# Minibinder variants against a stress-response A/B barrel protein

The target is a stress-response A/B barrel domain-containing protein from Actinomycetes.

Target sequence: MIRNVVLGRIDPDATEEVRFGLDTGLLGLAGMRPAGLVGPMRIGFDAGLREGGWSFAITNDWVDAAAYQAYDVDPEHGEFRALVGRACLEVARVQFETPDLPPDDHDPALPTDPEPLGL

Starting binder: SIEKVKRKIHRYKIQLLIAIHQLDKALKNGEPESEIEYLEKEIEELKKKIEELEKELEELKEKAEKSQ

In silico complex, binder last:
Amino acid sequence: MIRNVVLGRIDPDATEEVRFGLDTGLLGLAGMRPAGLVGPMRIGFDAGLREGGWSFAITNDWVDAAAYQAYDVDPEHGEFRALVGRACLEVARVQFETPDLPPDDHDPALPTDPEPLGL
Amino acid sequence: SIEKVKRKIHRYKIQLLIAIHQLDKALKNGEPESEIEYLEKEIEELKKKIEELEKELEELKEKAEKSQ
């Protein structure tokens, strides 16, 4: 499974139009359900627990690299990404391999049947 | 500061809209009950946080007026 992480630092001098574009882009990304997405799109603003941090984070999980790559070039994603990017002084990205998630996020324990983990 | 609290309220309102949008999608797609319950709890918590911040904002505005 692939976990995609995007961090953005919002431009404090962004115009009202650009800030509206940020809101539109984040809402659009949050509503997407592309093929191979595992669980929801996750978007959150910095909680203010530490100074000098990033403004927001976007995370999403994919069954495999091919699913992420299809998402990366998806025109709908591209439109929302551009709106978000216009609002940012800086954007950082990483895609890393992670163990497959359990099918129910309410049950964090591994199943007693190991074959689901091997598939 | 009044502006810092206003910005915080705006950000929580966007998070609330995101959660509502995701709940609507989850219901329409027939997602697991655990996801629906999680989103409903998140929505409730975000509403409470926004109410607290709006109260804080009104108190700050009253202090600014009384300091005139």
């Amino acid at each position: 499974m692939i976990r995609n992480v995007v961090l953005g630092r919002i431009d404090p001098d962004a115009t009202e139009e650009v800030r509206f574009g940020l809101d539109t882009g984040l809402l659009g990304l949050a509503g997407m359900r592309p093929a191979g997405l595992v669980g929801p799109m996750r978007i959150g603003f910095d909680a203010g627990l530490r100074e000098g941090g990033w403004s927001f984070a976007i995370t999403n999980d994919w069954v495999d690299a091919a699913a992420y790559q299809a998402y990366d070039v998806d025109p709908e994603h591209g439109e929302f990404r551009a709106l978000v990017g216009r609002a940012c002084l800086e954007v950082a990205r990483v895609q890393f391999e992670t163990p497959d998630l359990p099918p129910d996020d309410h049950d964090p324990a591994l199943p007693t049947d190991p074959e689901p983990l091997g598939l | 500061s009044i502006e810092k609290v206003k910005r915080k309220i705006h950000r929580y309102k966007i998070q609330l809209l995101i959660a509502i949008h995701q709940l609507d999608k989850a219901l329409k797609n027939g997602e697991p009950e655990s996801e629906i319950e999680y989103l409903e709890k998140e929505i409730e918590e975000l509403k409470k946080k926004i109410e607290e911040l709006e109260k804080e904002l009104e108190e700050l505005k009253e202090k600014a007026e009384k300091s005139q």

All structures here are computational predictions, and each outcome is calculated from the modelled interface rather than measured.

## 1. I14M/I18N/K25Y

I14M/I18N/K25Y is predicted to be deleterious, so the starting design remains the parent. On the parent's first helix, I14 rests against target D23 and F45, I18 against target L27, A30 and I43, and K25 against target G31. The variant cannot be placed reliably on the target. A polar asparagine facing a hydrophobic patch is a plausible cost, but the changes are not separated.

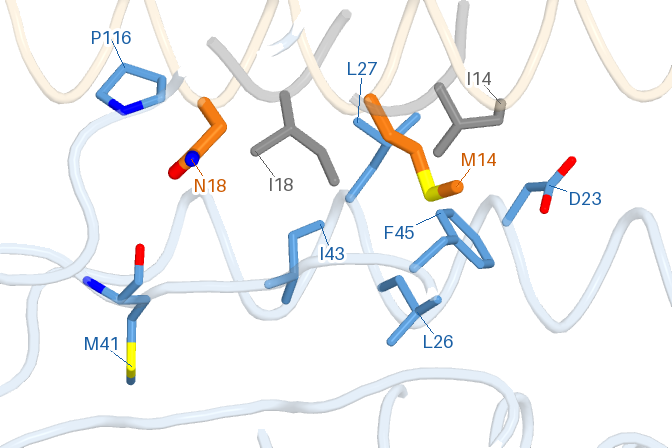
I14M and I18N near target D23, L27, I43 and F45, with old side chains gray, new ones orange and target residues blue. The close-ups each come from a single predicted structure, whose polar contacts are dashed; the text goes by what most predictions agree on, which may be fewer bonds.

## 2. I18W/Q22E

With I18W/Q22E the modelled interaction gets weaker, and the parent stays. Binder Q22 hydrogen bonds to the backbone of target A30 and M41 in the parent, while the variant's contacts are uncertain. Glutamate lacks glutamine's hydrogen-bond donor, and tryptophan may be too large for the space I18 fills. Either could be responsible.

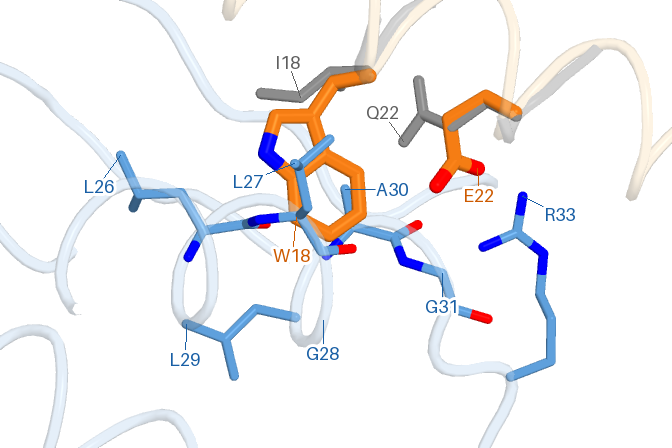
I18W and Q22E laid onto the parent's pose, near target L26, L27, A30 and G31.

## 3. E35I

E35I is predicted to be deleterious and is dropped. E35, on the binder's second helix, only grazes target R33 and P40, yet the isoleucine variant has no dependable docking position. Such light contacts explain little, though losing a negative charge near the arginine may matter.

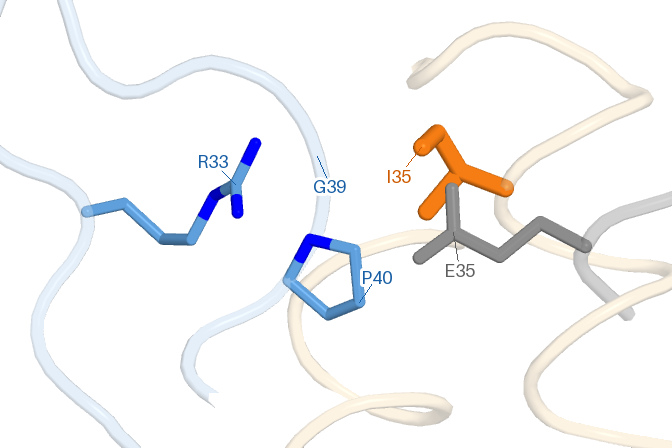
E35I beside target R33, G39 and P40.

## 4. I14V/K25R

I14V/K25R weakens the modelled interaction and is not kept. The variant's placement is too uncertain to assign contacts. Valine offers less surface than I14 for covering target D23 and F45, and arginine brings a bulkier tip than K25 toward target G31. Both changes are conservative, and neither can be singled out.

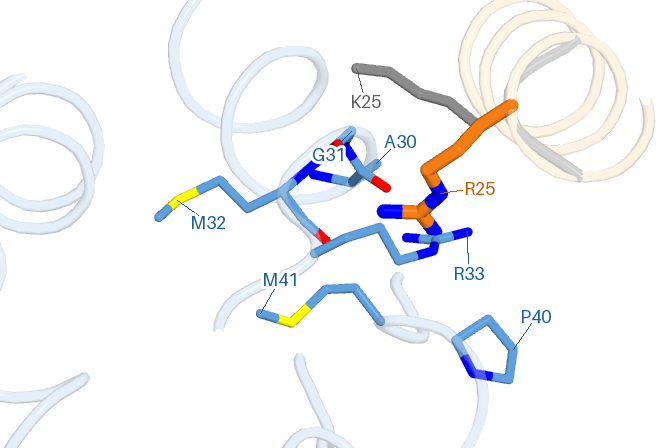
K25R overlaid on the parent's pose, near target A30, G31 and R33.

## 5. R11N/I18M

R11N/I18M is predicted to be beneficial and becomes the parent. Binder N11 keeps the contact with target F45 and adds a hydrogen bond to target R19. Binder M18 retains target L27, A30 and I43 and also reaches L26. Nearby, binder Q15 now meets target G44 and hydrogen bonds to the backbone of F45.

The longer, flexible methionine may fill the hydrophobic patch more fully, while removing arginine may ease repulsion from target R19. The credit belongs to the pair.

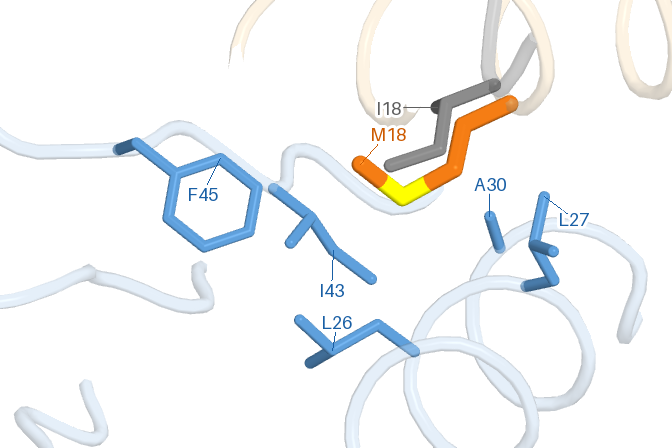
I18M among target L26, L27, A30, I43 and F45.

## 6. Q15M

The modelled interaction gets stronger with Q15M, which is carried forward. Binder M15 gives up glutamine's hydrogen bond to the target F45 backbone and lies across both G44 and F45. Binder H21 also gains contact with target G31. Nonpolar coverage of this strand appears to be worth more than the hydrogen bond.

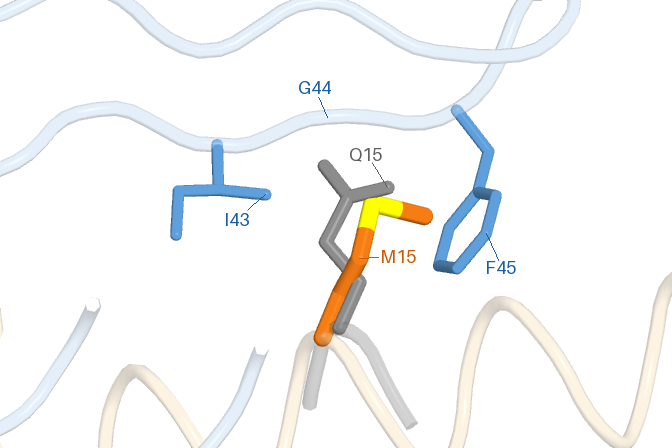
Q15M against target I43, G44 and F45.

## 7. R7H

R7H is predicted to be neutral, so the parent keeps R7. That arginine touches target R19 despite their like charges, whereas histidine hardly reaches it. Binder N11 regains a hydrogen bond to target R19 that the parent lacks, and binder Y38 meets target P40. Reduced repulsion and lost packing may roughly cancel.

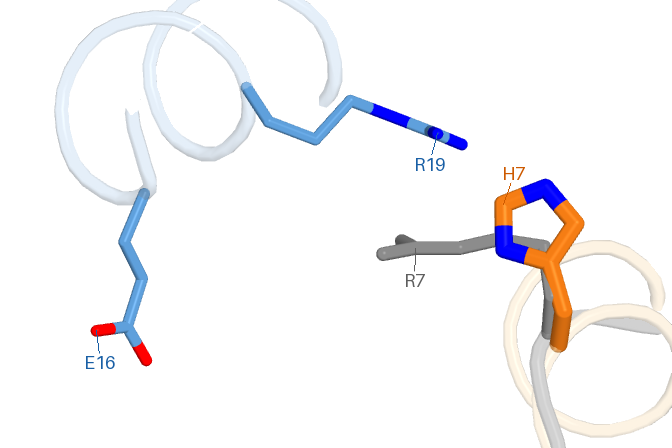
R7H near target E16 and R19.

## 8. R7D/M18L/P32S

R7D/M18L/P32S is predicted to be strongly deleterious and is discarded. Binder D7 loses touch with target R19, L18 meets the same residues as M18, and loop position 32 has no lasting target contact in either form. The binder shifts, and its E31 and E35 lose their packing against target R33 and P40, respectively. Which change drives the shift is unclear.

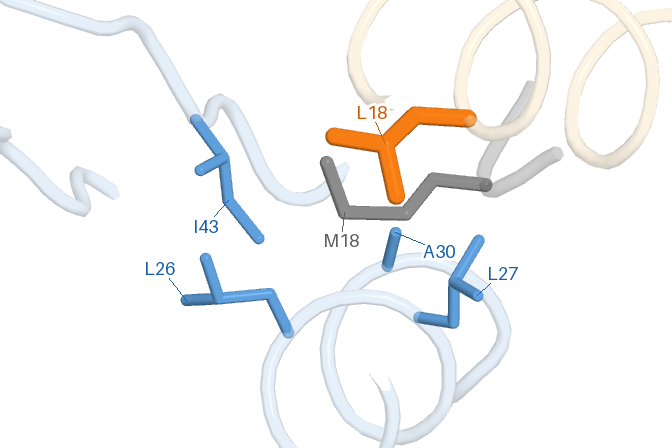
M18L among target L26, L27, A30 and I43.

## 9. N29Y/E31D/L39H

N29Y/E31D/L39H strengthens the modelled interaction, and all three changes enter the parent. Binder Y29 lies against target R33, which asparagine only brushes. In the binder's loop, D31 keeps the salt bridge to that arginine without glutamate's packing. On the second helix, H39 and Y38 gain contact with target P40, while binder E35 loses both that contact and its salt bridge to target R33.

Aromatic rings offer broad surfaces to arginine and proline, which may explain why the exchange is favorable overall.

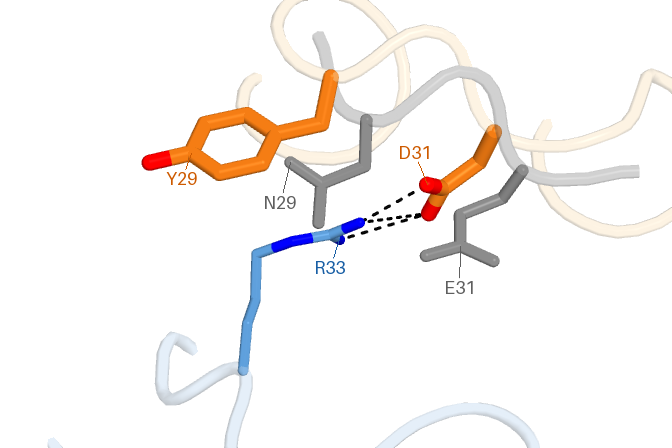
E31D and N29Y around target R33.

## 10. N11K/L17F

The modelled interaction gets much weaker with N11K/L17F, and the parent stands. Binder position 11 still touches target F45, and position 17 still only skims target L27. However, the pose moves: binder M15 leaves target G44, binder Y38 leaves target P40, and binder K25 loses its hydrogen bond to the target G31 backbone. Lysine may be repelled by target R19, though the added bulk of F17 could also contribute.

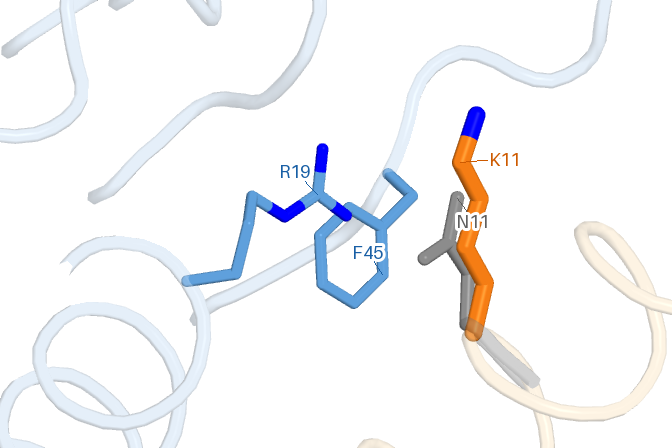
N11K near target R19 and F45.

## 11. I14E/M15F

I14E/M15F is predicted to be highly deleterious and is set aside. In the parent, these positions cover target D23, G44 and F45, but no trustworthy arrangement emerges for the variant. Glutamate would bring a negative charge next to target D23, and a rigid phenylalanine may not follow the strand as methionine does.

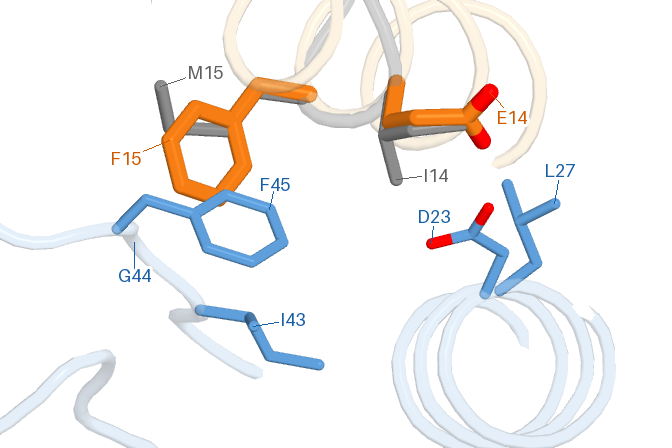
M15F and I14E laid onto the parent's pose, near target D23, G44 and F45.

## 12. M18I/Y29N

M18I/Y29N, which restores two starting residues, makes the modelled interaction weaker and is not adopted. Binder I18 still touches target L26, L27, A30 and I43, and binder N29 still touches target R33. Binder H21 moves from target G31 to L27, while binder K25 settles against target G31. With the changed positions keeping their partners, the contacts give no clear explanation, though the fit may be less close.

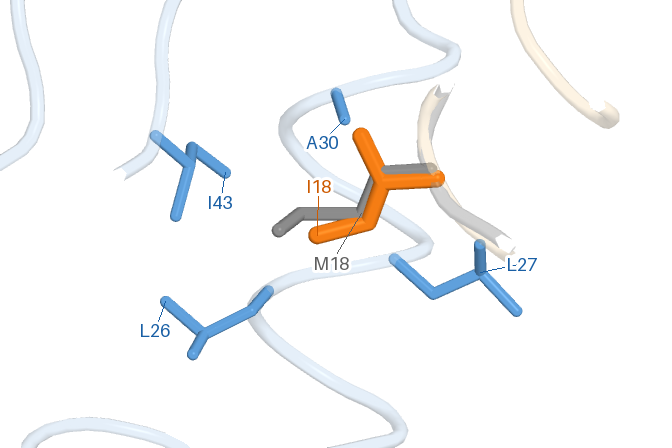
M18I facing target L26, L27, A30 and I43.

## 13. M18I/S34I/E37D

M18I/S34I/E37D is predicted to be deleterious, leaving the parent unchanged. Binder position 18 keeps its partners, position 34 trades a faint contact with target D104 for one with H106, and position 37 makes no persistent contact. Binder K25 loses its hydrogen bond to target G31, and binder Y38 loses target P40. Sharing M18I with the previous variant suggests a preference for methionine, although neither isolates it.

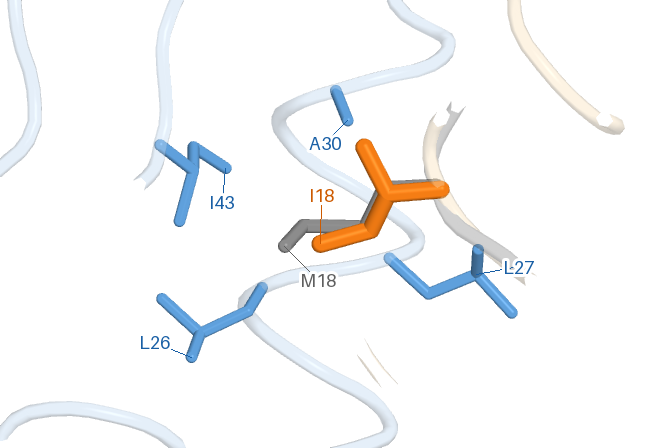
M18I with target L26, L27, A30 and I43.

## 14. I14L/H21L

I14L/H21L is predicted to be beneficial and gives the new parent. Binder L14 covers target D23 and F45, as isoleucine does. Binder L21 keeps histidine's contact with target G31 and adds target L27, and binder K25 now also nestles against G31. Leucine at 21 plausibly extends the hydrophobic face along the target helix, but a better shape at 14 may contribute too.

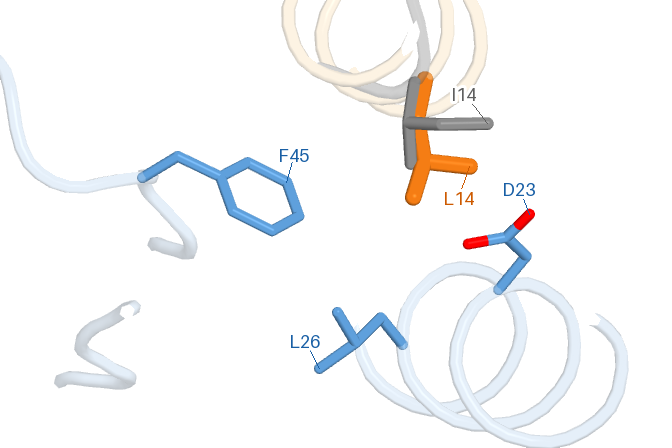
I14L beside target D23, L26 and F45.

## 15. N11D/L14Y/L21A

With N11D/L14Y/L21A the modelled interaction gets far weaker, and none of the changes is kept. The variant's position on the target is unresolved. Tyrosine may crowd the space L14 occupies by target D23 and F45, and alanine is probably too short to span target L27 and G31. The role of binder D11 cannot be separated from these.

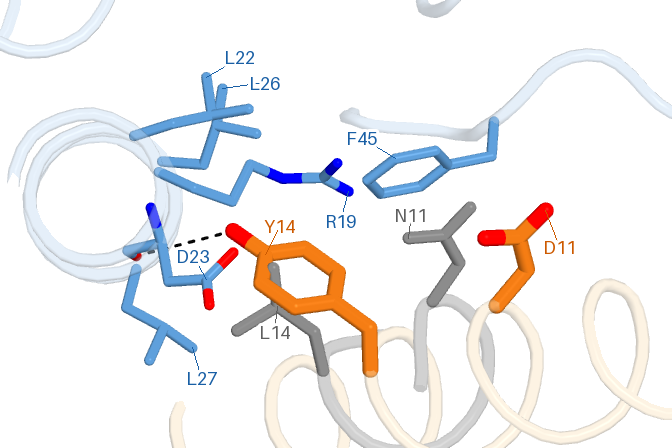
L14Y and N11D near target R19, D23, L26 and F45.

## 16. N11I

N11I alone is predicted to be strongly deleterious, so N11 stays. Isoleucine still touches target F45, but binder M15 loses target G44. That small difference does not fully explain so large an effect. A branched, nonpolar side chain may sit poorly beside target R19, to which asparagine hydrogen bonds in some models.

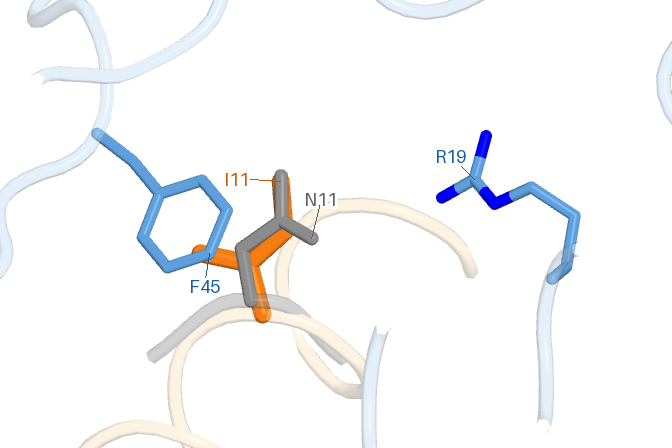
N11I beside target R19 and F45.

## 17. K25L/E54K

K25L/E54K leaves the modelled interaction about the same, and the parent is retained. Binder L25 keeps lysine's packing against target G31 and R33 but cannot hydrogen bond to the G31 backbone. Binder position 54 has no stable target contact before or after. A new hydrogen bond between binder Y38 and target R42 might offset the lost one.

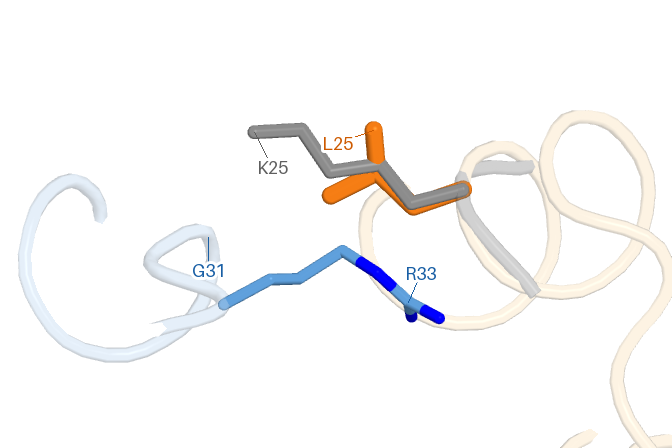
K25L near target G31 and R33.

## 18. K25L/K66A

K25L/K66A is predicted to be neutral and is not carried forward. Binder L25 again preserves the packing and loses the hydrogen bond, while position 66 stays out of the interface. No replacement bond appears this time, which suggests that lysine's hydrocarbon stem does much of the work at position 25.

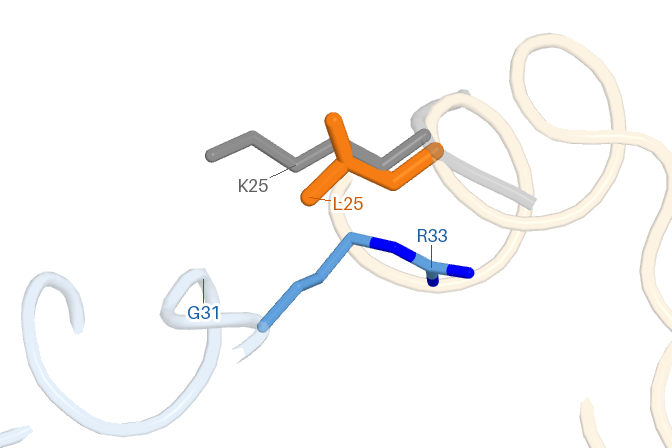
K25L alongside target G31 and R33.

## 19. M18V/K25Y

M18V/K25Y greatly weakens the modelled interaction and is rejected. Binder V18 reaches only target A30, losing L26, L27 and I43. Binder Y25 still meets target G31 and R33, without the hydrogen bond. Although binder L14 gains target L26, binder M15, L21 and Q22 lose packing against target G44, L27 and A30, respectively. Valine probably underfills the central patch, but tyrosine, also present in the first variant, may share the blame.

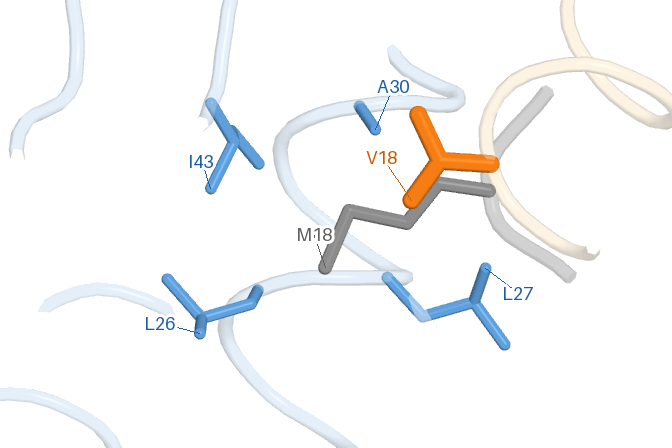
M18V facing target L26, L27, A30 and I43.

## The resulting design

The best design is variant 14, which carries R11N/I14L/Q15M/I18M/H21L/N29Y/E31D/L39H. Its modelled interaction is far stronger than that of the starting design, and its interface is predicted with confidence.

Final binder: SIEKVKRKIHNYKLMLLMAILQLDKALKYGDPESEIEYHEKEIEELKKKIEELEKELEELKEKAEKSQ

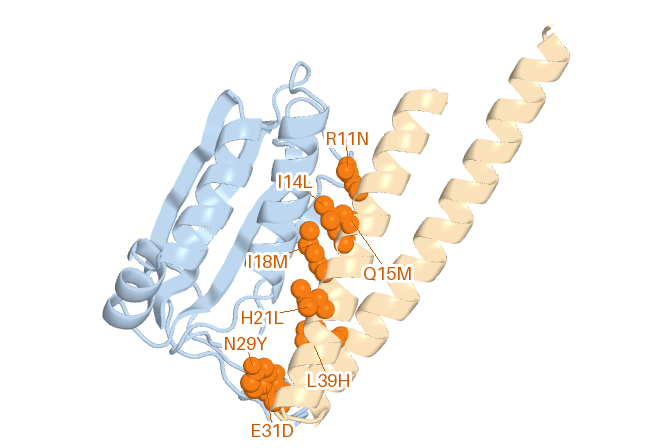
The final complex, with the target pale blue, the binder pale orange and side chains that differ from the start as orange spheres.

## What the predictions favor

The predictions favor an aliphatic face on the binder's first helix. At its center, M18 spans target L26, L27, A30 and I43. Around it, L14 covers target D23 and F45, M15 covers target G44 and F45, and L21 covers target L27 and G31. Only the benefit of M15 is shown by a single change.

Polar and aromatic residues border this face. Binder H10 hydrogen bonds to target D23, and binder Q22 to the backbone of target A30 and M41. Position 11 does best with a small, neutral asparagine, while position 25 accepts lysine or leucine. Target R33 is met by an aromatic Y29 and an acidic D31, and target P40 by the rings of binder Y38 and H39.

The clearest change to avoid is isoleucine at binder position 11, and isoleucine at 35 is also unfavorable in the starting design. With less certainty, because they come with other changes, the predictions disfavor lysine at 11, glutamate or tyrosine at 14, glutamate at 22, and short, polar or very bulky side chains at 18.